Client: The target is the bifunctional protein BirA from Haploplasma.

Target sequence: MKQLSDLSLDSLKLIYFDEIDSTNDYLKRNYDNLPNFTVVTSKYQTNGRGQFERKWLSNSDENLLFSILLKDIDISLIDDIRLVVINSLLDLLIKNNIKSRFKEPNDIYYENKKLCGILIETLTITHKYEYVIIGIGLNVNQIIFNDDLEAISMFGISNKKYQVNSLLKEYLTIFKRFLSTTK

Starting minibinder sequence: MSKLEEIKKFIKEILGPDTEGVSDEFWKELEEAVKEAEKSNAKIVVVIFFEKDGVELHIEVREKK

The predicted pose of the binder on its target:
């Protein structure tokens, strides 16, 4: 596949766990037997990961934690996929009245505070990605963060609670649309 | 919030208005699966397939690992 619009996203398999080690790690262990466009979400991650061996810390049921599996991806598409991921998150947030910005290498910020983290992991075989796994942690309703973290949530910005899984559904709709229309 | 209520919330938020199409038998099956998981200290996994022709819901009880 040489263009993002060639990806078939007609079906979605959504898997919910009450608790899991990491949504990225689940997909890495199981991708062989999972269809393209499998999404795994969990209320809580016991071993959430960030980039460079960092840990993603999230209180149970307060935040949106999920990973997307894409399979058999031409290596030339990775930069476009990364851009779709970022722009879909920014679009989700602005549609919820939150103007945010991407901060290199993998974060979405509101002003000077981290709102969302992105972790993309790949396995390359013969000029193709066997998998591209897109991990996303979005701070939604969490109010209290560790004093050392410069973090904020959507609730912290807007002073209203959100339905976390409705945001997941909204994001996947935006992501699917951006992915299919990017040529 | 109980585990049953949390899983119902997930399904309702994902399906939105389509939740009205979920059978009473499924909700009863979910309640029984949660009870089984609590007795055996197992986890509940919910799988939703969105297909062109409709939506399928599945419940699995798995050992914690």
């Amino acid at each position: 596949m040489k263009q993002l619009s060639d990806l078939s996203l007609d079906s979605l398999k959504l898997i919910y766990f009450d608790e899991i080690d990491s949504t990225n790690d689940y997909l890495k262990r199981n991708y062989d037997n999972l269809p393209n466009f499998t999404v795994v979400t969990s209320k809580y991650q016991t071993n959430g990961r960030g980039q460079f061996e960092r840990k993603w810390l999230s209180n149970s049921d307060e935040n949106l934690l999920f990973s997307i599996l894409l399979k058999d991806i031409d290596i030339s598409l990775i930069d476009d996929i990364r851009l779709v991921v970022i722009n879909s998150l920014l679009d989700l947030l602005i549609k919820n009245n939150i103007k945010s910005r991407f901060k290199e290498p993998n974060d979405i910020y509101y002003e000077n505070k981290k709102l969302c983290g992105i972790l993309i992991e790949t396995l390359t075989i013969t000029h193709k990605y066997e998998y591209v796994i897109i991990g996303i942690g979005l701070n939604v309703n969490q109010i209290i963060f560790n004093d050392d973290l410069e973090a904020i949530s959507m609730f912290g910005i807007s002073n209203k609670k959100y339905q976390v899984n409705s945001l997941l559904k909204e994001y996947l709709t935006i992501f699917k649309r951006f992915l299919s229309t990017t040529k | 919030m109980s585990k049953l209520e949390e899983i119902k919330k997930f399904i309702k938020e994902i399906l939105g208005p389509d939740t009205e199409g979920v059978s009473d038998e499924f909700w009863k099956e979910l309640e029984e699966a949660v009870k089984e998981a609590e007795k055996s200290n197992a986890k509940i996994v919910v799988v939703i397939f969105f297909e062109k022709d409709g939506v399928e819901l599945h419940i699995e009880v798995r050992e914690k690992k």

Consultant: The structures here are modeled, and every effect on binding is a prediction drawn from them, not a measurement.

Client: What happens with I14→V and F50→H in the binder?

Consultant: This mutant is predicted to diminish binding sharply, so the starting design stays. In the binder's first helix, I14 rests against target L14 and N165, and its backbone hydrogen-bonds to target K169. The shorter valine keeps only the L14 contact. On the binder's first strand, histidine preserves F50's backbone pairing with target L12 but loses its packing against target L12 and L14. Both mutations remove nonpolar contact from one patch, a plausible cause, though their shares cannot be separated.

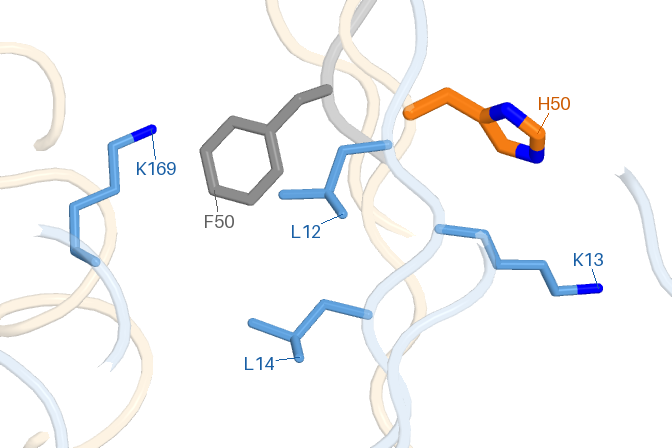
Binder F50→H beside target L12, K13, L14 and K169, with the old side chain gray, the new one orange and target residues blue. The close-ups each come from a single predicted structure, whose polar contacts are dashed; the text follows the consensus of the predictions, so the two can differ.

Client: What about V45→L with E51→I?

Consultant: The pair is expected to reduce affinity and is dropped. Both sit on the first strand. Leucine keeps valine's contact with target F17 and also reaches I15. Isoleucine, however, cannot make glutamate's hydrogen bond to target S11, and only grazes that loop. Binder V46 and F50 also lose packing against target Y16 and L14, respectively, so the losses may outweigh the added reach.

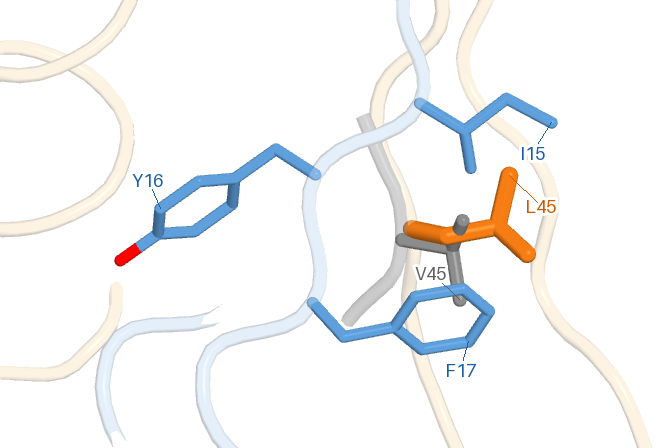
Binder V45→L with target I15, Y16 and F17.

Client: How do I14→D and V47→L fare?

Consultant: They are predicted to destabilize the complex severely, and neither is kept. Binder I14 originally lies against target L14, and V47, on the first strand, against target K13 and I15. The mutant has no reliable placement, so its contacts are unknown. Putting a charged aspartate against a leucine is probably costly, but V47→L may contribute.

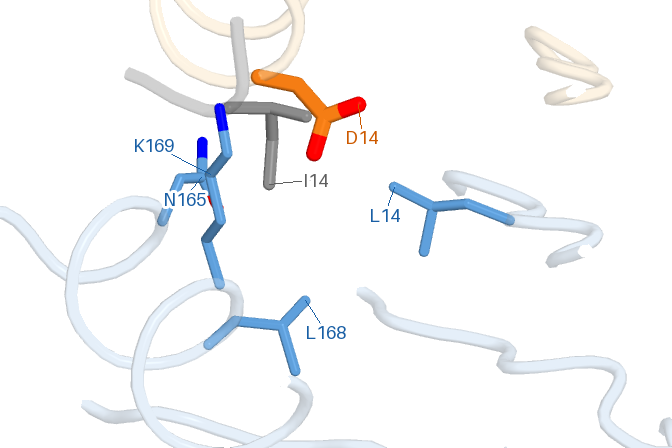
Binder I14→D with target L14, N165, L168 and K169.

Client: And V46→A together with F49→V?

Consultant: Affinity is expected to stay about the same, so the starting design remains. Both first-strand side chains shrink. Alanine retains the backbone pairing and packing with target Y16, while valine at 49 only brushes target K13, where phenylalanine packed. Elsewhere, binder R62 gains a hydrogen bond to target Y26 and binder E51 loses its bond to S11. Bulk at these two positions seems dispensable in this combination.

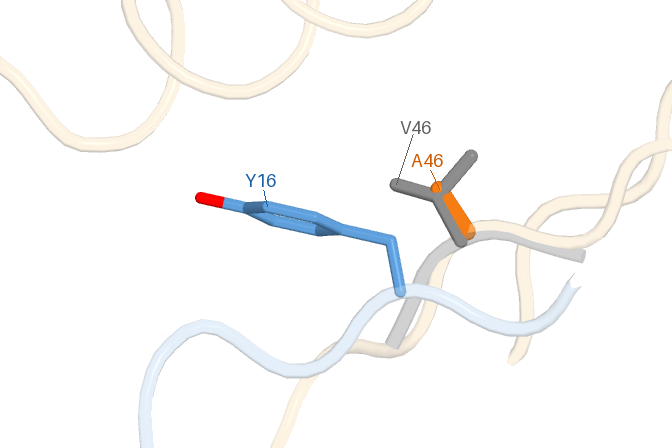
Binder V46→A next to target Y16.

Client: Suppose V45→L comes with I48→K.

Consultant: That is predicted to diminish binding greatly, and it is set aside. Before the change, binder V45 touches target F17 and I48 pairs its backbone with target L14. Afterward, the modeled arrangement is too uncertain to read. The earlier mutant containing V45→L still docks, which casts suspicion on the lysine. Its charge may disturb a nonpolar environment around the strand.

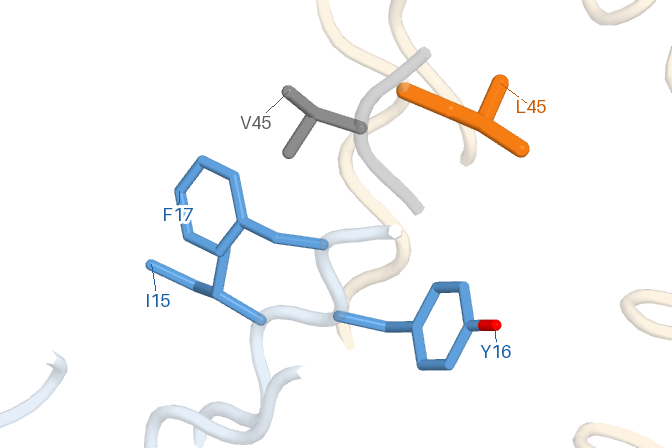
Binder V45→L near target I15, Y16 and F17.

Client: What do the binder mutations K43→A and I59→V do?

Consultant: They are predicted to boost binding, and this mutant becomes the best design so far. Binder position 43, on the first strand, only skims target E19 as lysine, and D18 and E19 as alanine. Position 59, on the second strand, has no lasting target contact either way. The gain appears at binder I44, which now forms backbone hydrogen bonds with target D18, extending the strand pairing. Smaller side chains may let the strand settle, but neither mutation can be credited alone.

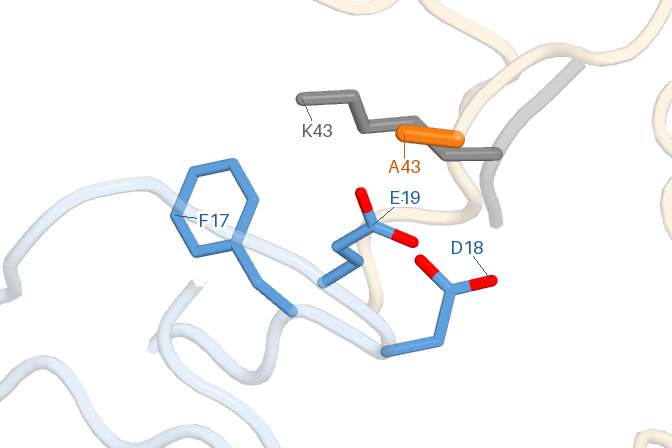
Binder K43→A with target F17, D18 and E19.

Client: Building on that, what about E6→F and F50→L?

Consultant: This combination is expected to reduce affinity, so it is not carried forward. In the first helix, E6 hardly reaches target K43, whereas phenylalanine lies against target Y16, K43 and S60. Leucine at 50 keeps both pairing and packing with target L12. However, binder E13 and I14 lose contacts around target Q163 and N165. The new ring may shift the helix away from that patch.

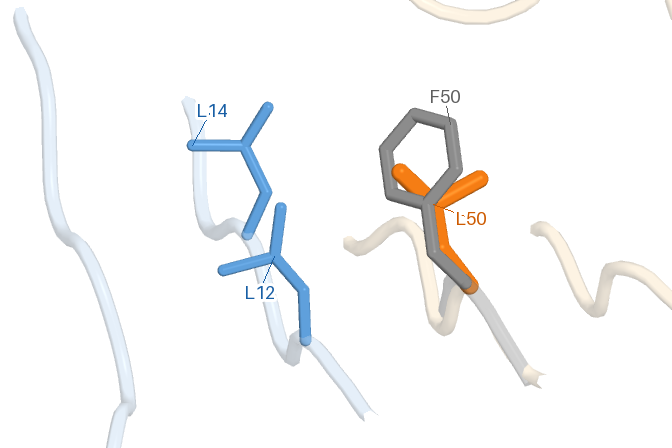
Binder F50→L with target L12 and L14.

Client: How does K3→L with I44→V compare?

Consultant: Binding is predicted to be essentially unchanged, and the best design so far stands. Leucine in the first helix still touches target D18 but cannot form lysine's salt bridge. Valine at 44 sits loosely near target Y16, F17 and D18, without isoleucine's backbone bonds to D18. The contacts do not explain why these losses cost so little.

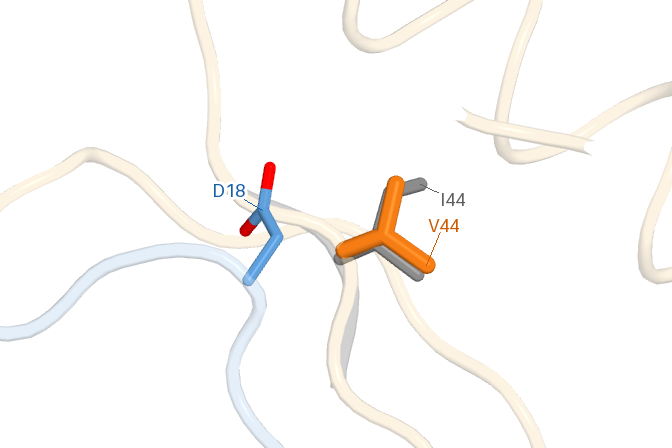
Binder I44→V beside target D18.

Client: What follows from E13→T and V46→F?

Consultant: They are predicted to destabilize the complex substantially and are discarded. Binder E13, in the first helix, lies along target Q163 and N165 and hydrogen-bonds to both the side chain and backbone of N165. The shorter threonine loses those bonds, although it touches target N165 and S166 and makes a backbone bond to K169. Phenylalanine at 46 keeps valine's contacts with target Y16. The lost polar bonds may be responsible, but crowding by the ring is also possible.

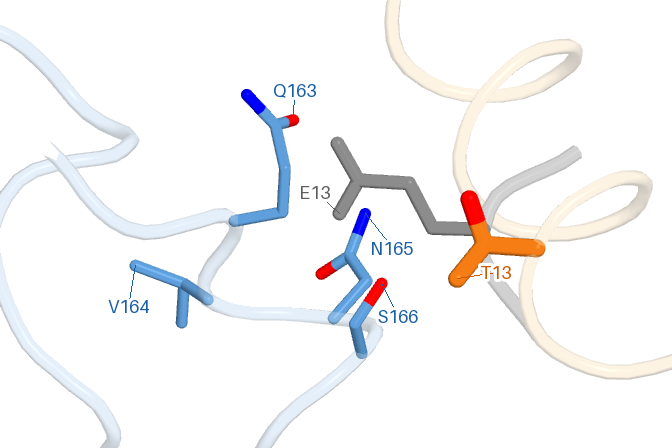
Binder E13→T with target Q163, V164, N165 and S166.

Client: And F10→Q plus R62→Y?

Consultant: Little change in affinity is expected, so neither is adopted. In the first helix, F10 covers target L14, Y16, T41 and N165. Glutamine instead hydrogen-bonds to target Y16 and D61 and rests against Y16 and K43. On the second strand, R62 has only glancing contact with target F17 and Y26, while tyrosine packs against F17 and I20. These gains may offset the missing phenylalanine and binder E13's reduced contact with target N165.

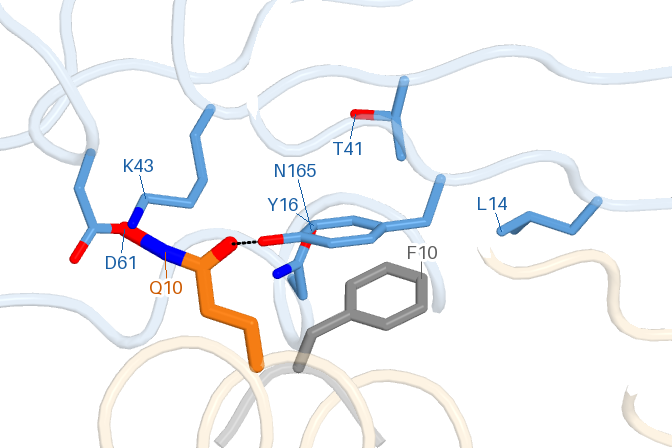
Binder F10→Q among target L14, Y16, T41, K43, D61 and N165.

Client: What is the effect of A43→S and V47→E?

Consultant: The complex is predicted to be about as stable as before, and the best design so far is retained. Serine adds a hydrogen bond to the backbone of target E19, which alanine scarcely touches. Glutamate keeps valine's packing against target K13 and I15 and adds a salt bridge to K13. Meanwhile, binder E13 loses its bond to the backbone of target N165. New polar pairs must compete with water, which may limit their benefit.

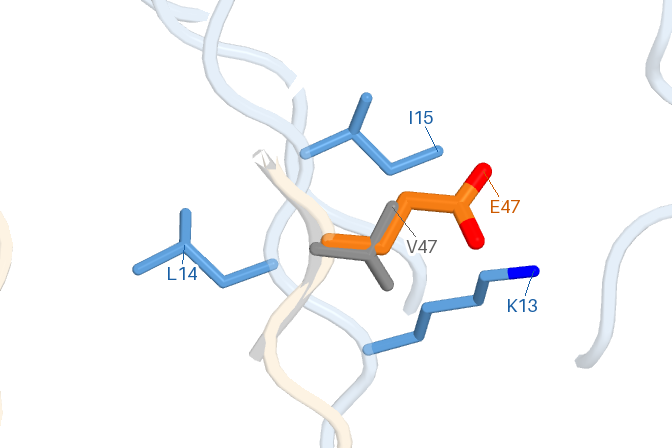
Binder V47→E with target K13, L14 and I15.

Client: What about I48→Y and F50→Y?

Consultant: These are expected to reduce affinity greatly and are left behind. Binder I48 and F50 pair their backbones with target L14 and L12. Both tyrosines lose that pairing and lie against target K13, with Y48 also touching I15. Binder V47 now pairs with target Y16, and I44 loses its bonds to target D18. The strand appears to slip out of register, perhaps because the larger, more polar side chains do not fit the original arrangement.

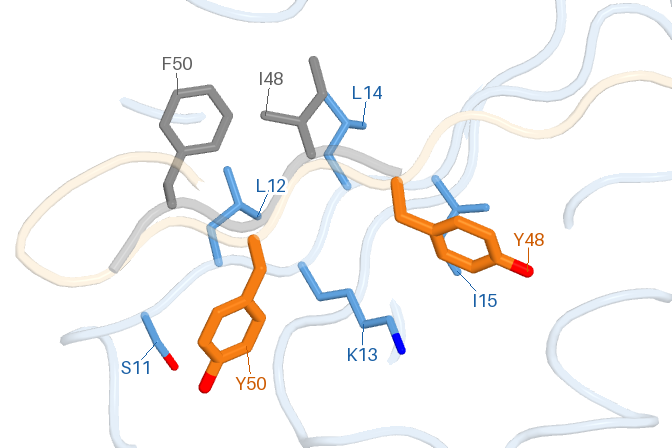
Binder F50→Y and I48→Y with target S11, L12, K13, L14 and I15, the old binder overlaid on the new pose.

Client: How about F10→Y with V47→Y?

Consultant: This mutant is predicted to diminish binding markedly, so it is not kept. Tyrosine at 10 still meets target Y16, T41 and N165 but loses L14, and binder E13 loses contacts with target Q163 and the N165 backbone. Tyrosine at 47 touches target K13 and I15, as valine does. The added hydroxyl at 10 may displace the helix, though these modest changes do not fully explain so large an effect.

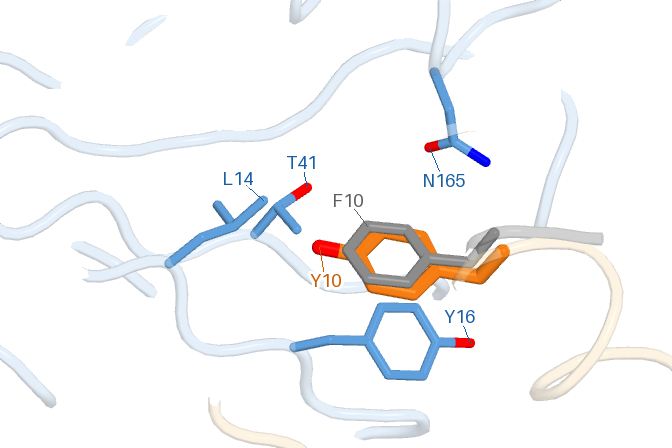
Binder F10→Y with target L14, Y16, T41 and N165.

Client: What happens with A42→K and I44→V?

Consultant: Together they are expected to enhance affinity, and both join the best design so far. Binder loop position 42 makes no persistent target contact as either residue. Valine at 44 keeps the backbone bonds to target D18 and adds packing there. Binder K64 gains backbone pairing with target D21, and F49 reaches target S11. Since I44→V brings no predicted gain alongside K3→L, its effect may depend on context, or the lysine may help indirectly near this acidic loop.

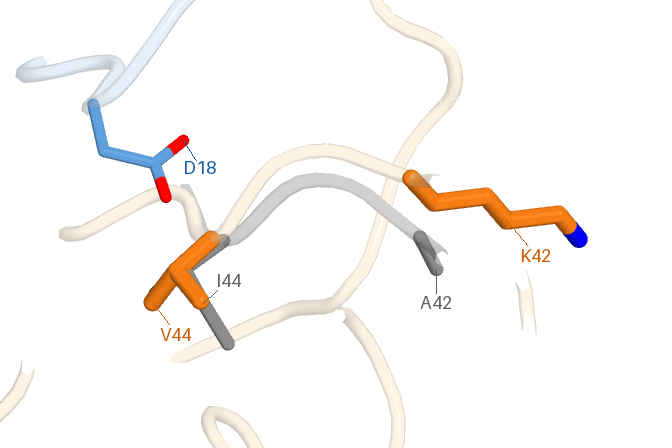
Binder I44→V and A42→K with target D18.

Client: From there, what do F49→M and K64→A do?

Consultant: They are predicted to destabilize the complex, and neither is retained. Binder F49 spans target S11, L12 and K13, while methionine touches only K13. Near the binder's C-terminus, K64 forms a salt bridge with target E19 and pairs with the backbone of D21, whereas alanine has no sustained contact. An earlier mutant tolerates a smaller residue at 49, so losing the lysine seems the likelier cause, though it is not tested alone.

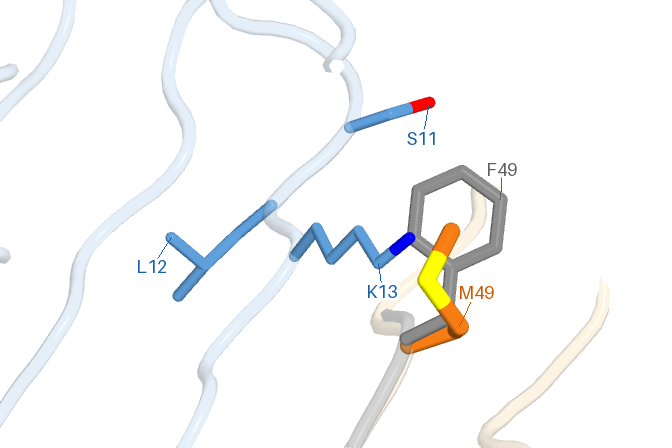
Binder F49→M with target S11, L12 and K13.

Client: Which design is best overall?

Consultant: The one carrying A42→K, K43→A, I44→V and I59→V. Together these are predicted to boost binding greatly over the start, with a confidently modeled interface.

Final sequence: MSKLEEIKKFIKEILGPDTEGVSDEFWKELEEAVKEAEKSNKAVVVVIFFEKDGVELHVEVREKK

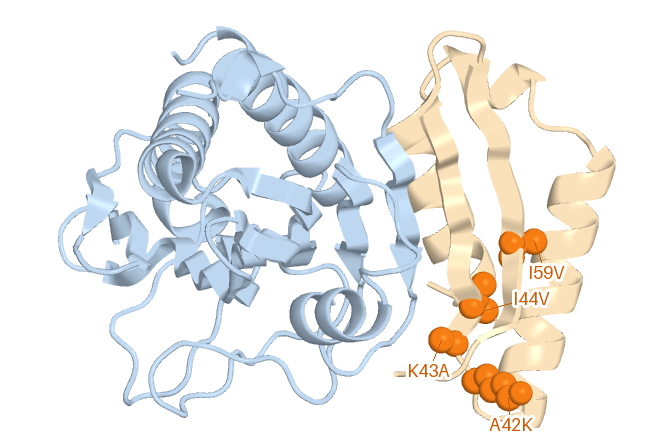
The whole final complex, with the target pale blue, the binder pale orange and side chains that differ from the start as orange spheres.

Client: What does this target want from a binder?

Consultant: The predictions favor a strand held in register, with binder positions 44, 46, 48 and 50 pairing their backbones with target D18, Y16, L14 and L12. Nonpolar side chains suit it: valines from 44 to 47, isoleucine at 48 and phenylalanine at 50, preceded by a small residue at 43.

On the binder's helix, they favor nonpolar F10 and I14 over target L14, and a long polar E13 reaching target N165, although glutamine at 10 is tolerated alongside R62→Y. At the edges, binder K3, K52 and K64 meet target D18, D10 and E19. Of these lysines, K64 appears worth keeping, while K3 seems replaceable.

Because the mutations come in pairs, the warnings are inferences. The predictions argue against charge at binder positions 14 and 48, shorter side chains at 13, 14 and 64, tyrosine at 10 or 48, and replacing F50. They give little reason to add a side-chain contact at the expense of the strand pairing or the helix's hold near target N165.